Side-chain requirements of a minibinder for delta-aminolevulinic acid dehydratase

A helical arginine stood out at the binding site on delta-aminolevulinic acid dehydratase, an enzyme of heme biosynthesis. The site also offered exposed strand edges, nonpolar surfaces and an acidic patch. All structures and binding effects described here were computed, not measured.

Target sequence: MAQANYKEALLEAQLDEDEGADILMVKPAMPYLDIIKGLKDQSNLPIAAYHVSGEYAMLKAAAMNGWLDEKAVVLEALMSIRRAGASVILTYYAKQAAKWLQE

Starting binder, 69 residues: EIRFLVRFVDEDTGEVYFPDGDDVVALDVRLEIIRSSNPVYAVRITPLDDDPAVKDQFKSFMDALKLDQ

A model of the two together, with the target as the first chain:
């Protein structure tokens, strides 16, 4: 079931690449880290991952409730996406993360 | 080496952020979906800012990504 979806996603990505796509994107990011990895291994195109508003909201809400350290969990999530193989991450945390990385 | 972080704030006001130590860049971009096959999309990304310097910076960044293969 999950593997069938995985193989199907890789096949579709290969078709997109053959048709001249410049960038492949995975959306949302965290539920599909395995697909990001598979695309990175298979494709010569840059892989983008979209950390969508729902994923942003979950981290923001947990941090606002004092349950999690916001900087720690955001950088952890973004690093997980990068380590899976995404060269480009679309995130509502981009400006905040830029500031944190410069500290 | 480019490690992570691109920010698009939806199609209205997207931002692009490309982290790598000293290469962290946050840019507003437009995301155009060419093909959609959830969870994989073929996309085109372009800067929202018409400033030629921003366009040149974005192009250089995207060219560098293709070389990181």

That arginine, target R82, met the binder's N-terminus. Each mutant was compared with the reference, the best design up to that point. Mutations always refer to the binder.

The first mutant combined R7→L, A26→F, L31→R and L65→F. R7 had touched target A94 and K95; A26, K95; L31, M25, Y50 and L90; and L65, P46. For predicted binding, the set was roughly neutral and was not kept. In a shifted pose, L7 reached target R82 and I89 and both phenylalanines gained contacts, perhaps offsetting the weak packing of R31.

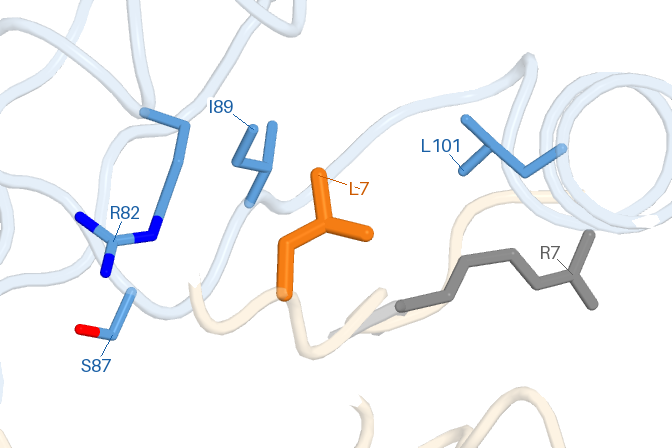
R7→L near target R82 and I89, with the old binder laid onto the new pose (old side chain gray, new orange, target blue). Here and below, any dashes link polar atoms that lie close in one sampled model; the discussion ignores those that don't recur across predictions.

D22→R altered a loop residue without steady contacts, and I45→L a strand residue against target I23. Introducing them increased predicted affinity, and this mutant became the reference. L45 still met I23 and R22 remained free, so the contacts did not explain the gain.

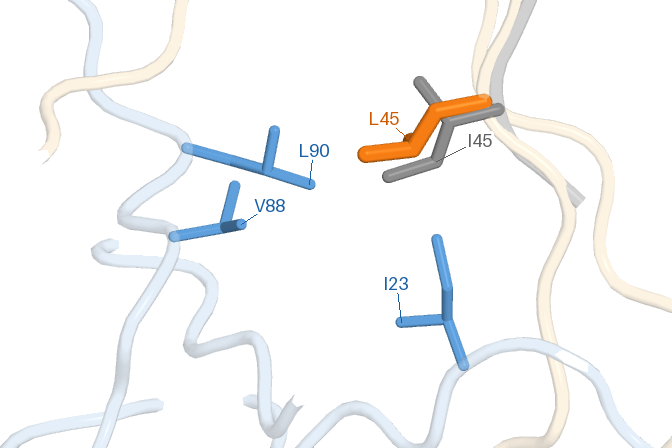
I45→L with target I23, V88 and L90.

I2→K changed a residue now without steady contacts, while R35→N removed salt bridges to target D16 and E19. The binder's modelled hold loosened. K2 found no partner, and N35 hydrogen-bonded to target E12 and D16, probably a poor substitute for a positive charge on this acidic patch.

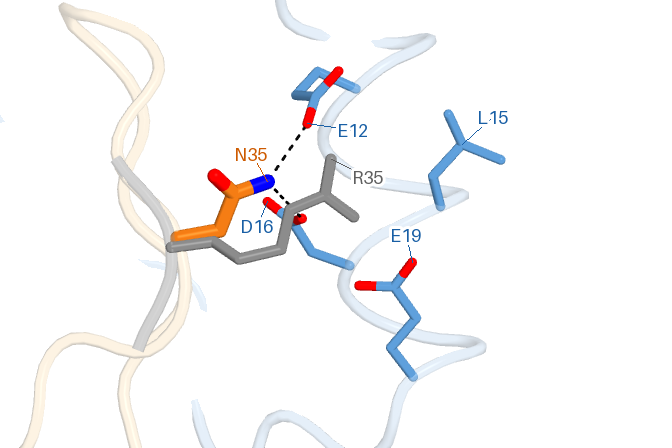
R35→N with target E12, D16 and E19.

E1→W, R3→E, R7→K and N38→A replaced peripheral residues: E1 and R3 had grazed target Y92, N38 had grazed K27 and Y32, and R7 had no steady partner. The predicted association seemed to hold, and the reference stayed. The replacements made faint contacts at most, suggesting that little was at stake.

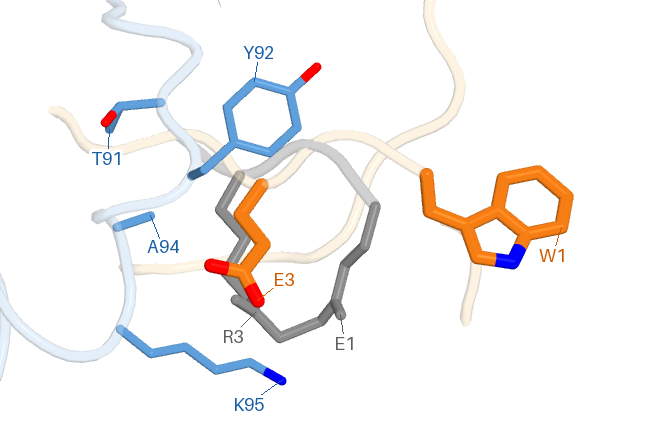
R3→E and E1→W near target Y92 and K95.

Next came R7→E, A26→E, S37→G and Q69→N. R7 had been free; A26 had touched target A94 and K95; S37, E12; and Q69, N44 to P46. Binding was predicted to weaken greatly. The pose moved, and although E7 paired with the backbone of target I89 and N69 bonded to K40 and N44, E26 and G37 lost their contacts. No single cause could be isolated.

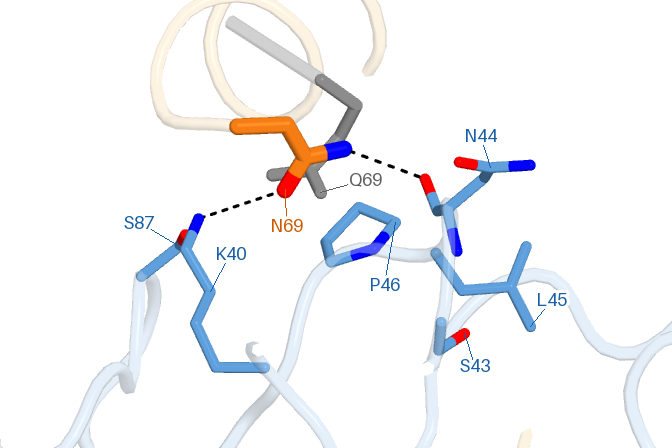
Q69→N with target K40, N44 and P46.

F8→P replaced a ring lying against target R82, and Y41→S one against M25 and K27. For predicted binding, the pair was highly beneficial and became the reference. P8 settled against target Y50, T91 and Y92, S41 kept its backbone bond to M25, and binder I2 reached L78 and M79. Smaller side chains may have let the binder reseat its first strand, though neither mutation was tested alone.

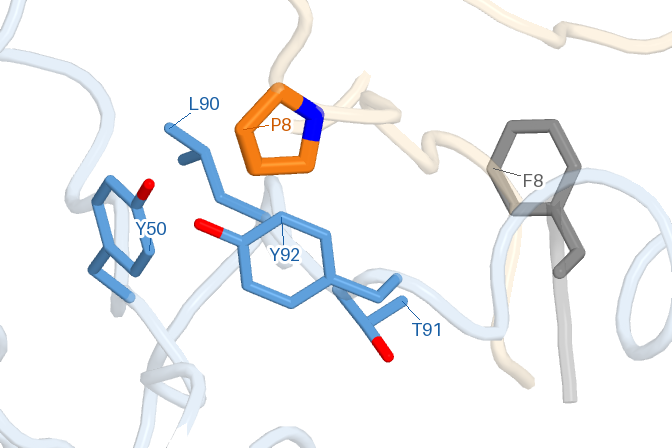
F8→P with target Y50, T91 and Y92, the old binder laid onto the new pose.

P8→V, P39→F, L45→K and D68→Y followed. P8 had touched target Y50, T91 and Y92; P39, K27, Y32 and I35; L45, D22 and I23; and D68, R82 and S87. Introducing them sharply decreased predicted affinity. No reliable complex emerged, perhaps because several anchors changed at once.

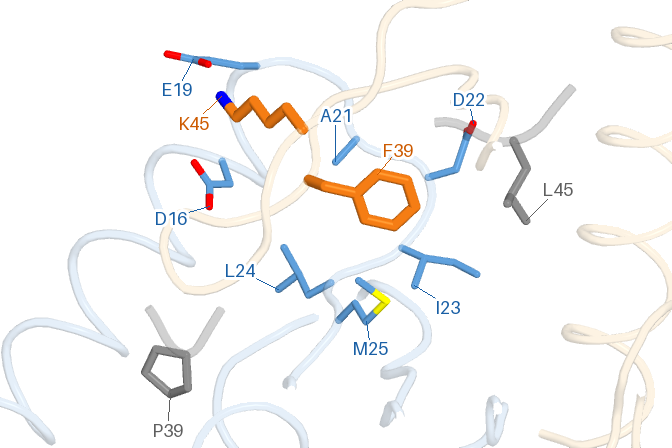
P39→F and L45→K near target D22, I23 and M25, the mutant laid onto the earlier pose.

Y17→F altered a ring against target A94, K95 and A98, and R35→Y the partner of target D16. The computed hold loosened. F17 no longer reached A98, and Y35 touched D16 without a salt bridge, again suggesting that charge mattered there.

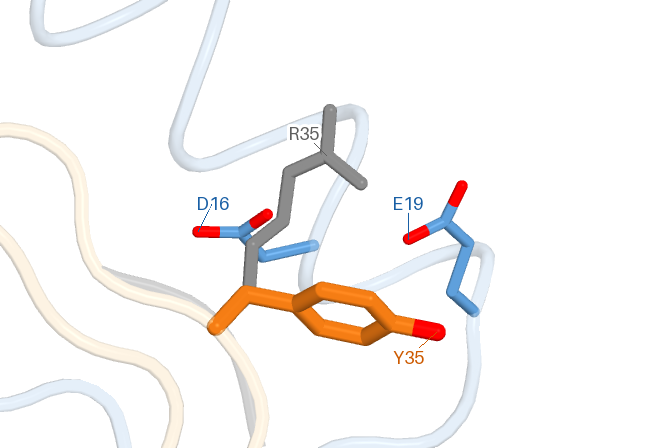
R35→Y with target D16 and E19.

S37→A changed a contact with target E12, and L65→Y a helical residue against I23, P46 and V88. The predicted association deteriorated markedly. A37 still met E12, but Y65 packed only against target S87. Since phenylalanine had been tolerated in an earlier background, the hydroxyl may have suited this nonpolar surface poorly.

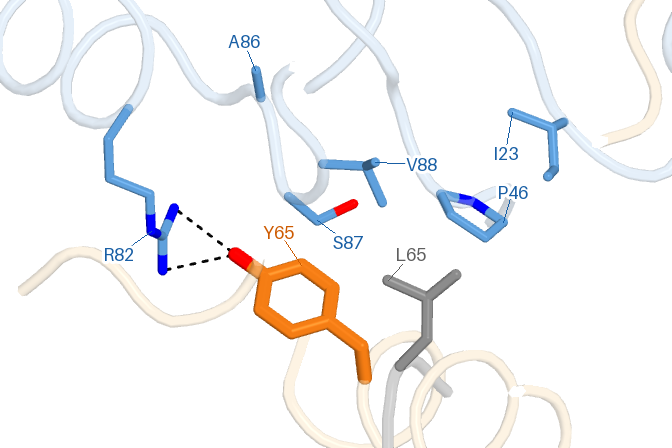
L65→Y with target I23, P46, S87 and V88.

Another mutant carried L5→I, R35→Y, A42→L and L45→I. L5 had touched target A94, A97 and A98; R35 and A42, D16; and L45, D22 and I23. Binding was expected to weaken greatly. In a shifted pose, I5 moved to target V88, L42 to L24, and I45 paired with A21 while still touching I23. Y35 lost contact, so the missing salt bridge probably contributed.

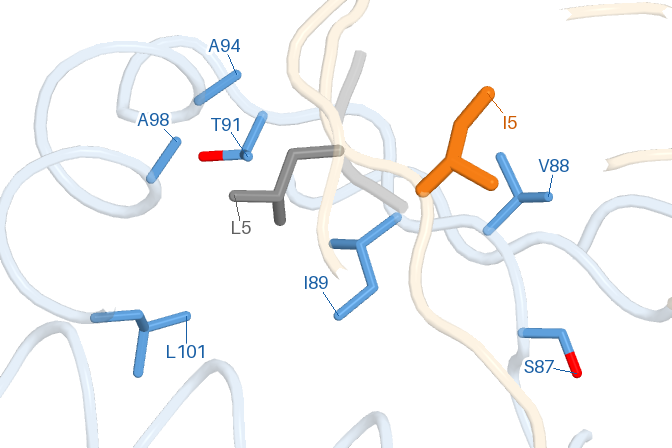
L5→I with target V88, A94 and A98.

I34→V shortened a contact with target A21, and D68→P removed a salt bridge to R82 and a hydrogen bond to S87. For predicted binding, the pair was strongly detrimental. Neither replacement kept a steady contact. Proline was the likelier cause, since it lacks the charge and can disrupt a helix.

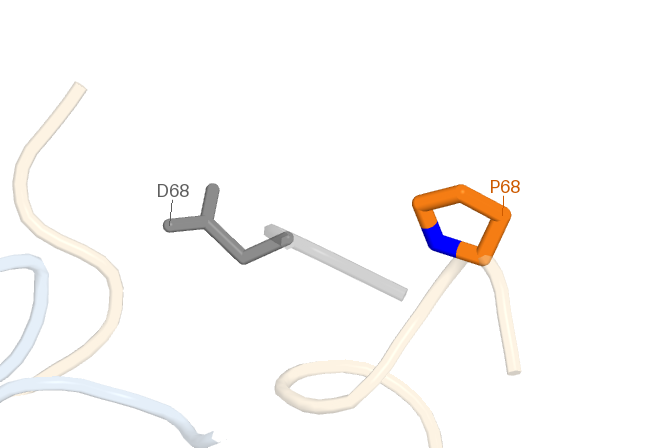
D68→P, with the old binder laid onto the new pose and no target residue close enough to draw.

F4→Y, V6→A, R22→D and Q69→N were combined next. F4 and V6 had paired with the target I89 strand and touched V88 and L90, respectively; R22's backbone had bonded to Q102, and Q69 had grazed K40 and N44 to P46. Introducing them decreased predicted affinity. Strand pairing survived and N69 bonded to target N44, but A6 left L90 and D22 left Q102, losses that may have outweighed the new bond.

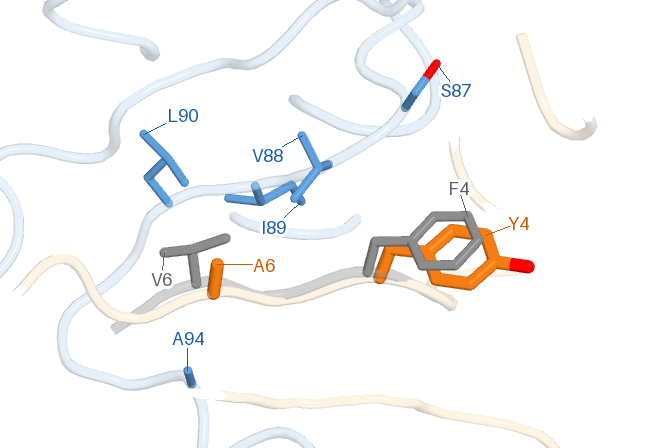
V6→A and F4→Y with target V88, I89 and L90.

L45→P and L65→Q replaced two leucines against target I23, the second also touching P46 and V88. The modelled hold loosened drastically, leaving no dependable pose. Proline lacks the amide hydrogen used in strand pairing, and glutamine is polar, so either could have unsettled this region.

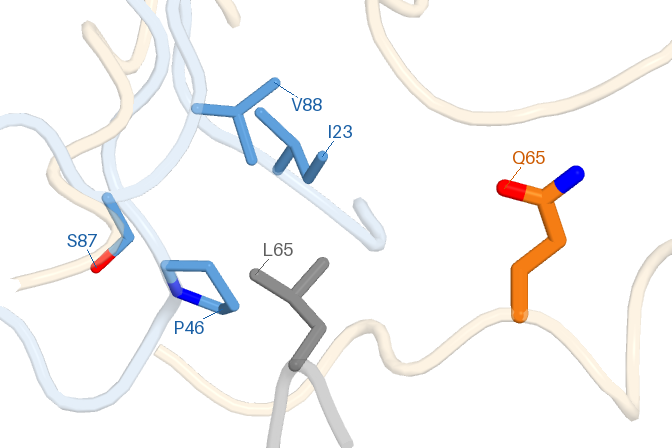
L65→Q near target I23, P46 and V88, the mutant laid onto the earlier pose.

F4→L, L5→V, S37→R and Q69→I altered residues that had touched, respectively, target V88 and I89, the A94 helix, E12 and, faintly, the N44 loop. The predicted association deteriorated severely. R37 formed a salt bridge with target E12 and I69 met N44, but the pose shifted and L4 and V5 made only glancing contact. The smaller side chains probably anchored the first strand less well.

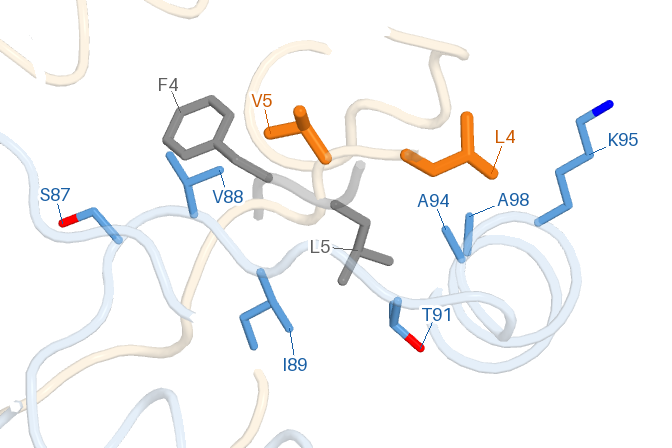
L5→V and F4→L with target V88, I89 and A94.

R7→M and N38→I changed residues that had only brushed target T91 and A94, and K27 and Y32, respectively. Binding was predicted to weaken greatly. I38 remained peripheral, while M7 moved onto target R82 and binder I2 left L78 and M79. The altered pose, more than any local contact, may explain the loss.

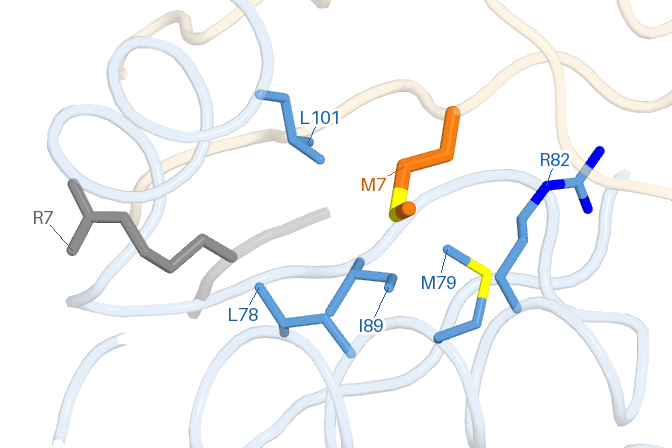
R7→M with target L78, M79 and R82, the old binder laid onto the new pose.

V6→A, G14→A, I34→V and Q69→N were introduced together. V6 had touched target I89, L90 and T91; G14, nothing steadily; I34, A21; and Q69, faintly, K40 and the N44 loop. For predicted binding, the set was beneficial and became the reference. A6 kept its contacts, A14 and V34 had none, and N69 hydrogen-bonded to target K40 and N44. Those bonds may have helped, but every mutation except G14→A had also appeared in a poorer mutant, so context evidently mattered.

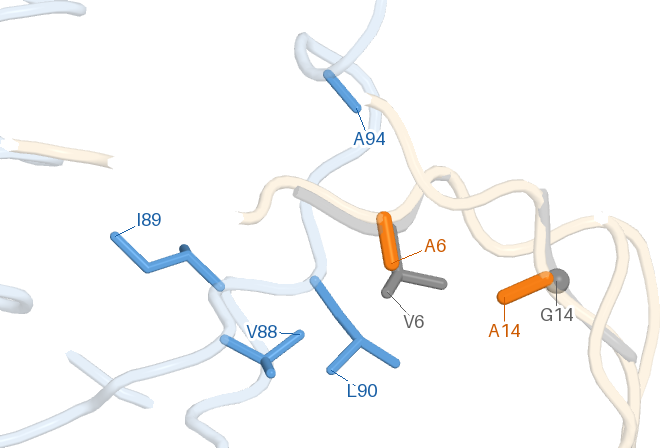
V6→A and G14→A, with target V88, I89, L90 and A94.

This mutant was the best overall, with predicted binding far better than at the start. It retained D22→R, I45→L, F8→P and Y41→S alongside its own four mutations.

Final binder: EIRFLARPVDEDTAEVYFPDGRDVVALDVRLEIVRSSNPVSAVRLTPLDDDPAVKDQFKSFMDALKLDN

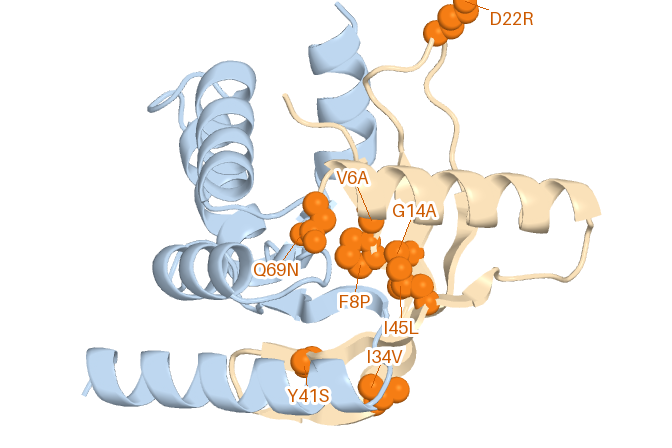
The final complex, with the target pale blue, the binder pale orange and side chains that differ from the start as orange spheres.

The predictions favored a binder that paired with two target strand edges, through positions 4 and 6 at I89 and T91, and positions 39 to 45 along D22 to K27. Nonpolar side chains covered the neighboring surfaces: binder I2 at target L78 and M79, F4 at V88, L5 at the A94 helix, P8 at Y50 and Y92, P39 at Y32, L45 at I23, and L65 at P46 and V88. Small residues sufficed at binder positions 6 and 41. The favored polar contacts were binder R35 with target D16, D68 with R82, S37 with E12, and N69 with K40 and N44. Although mutations were never tested singly, the predictions argued against removing either salt bridge, shrinking binder F4 and L5, placing proline at 45 or 68, or putting polar groups at 45 or 65.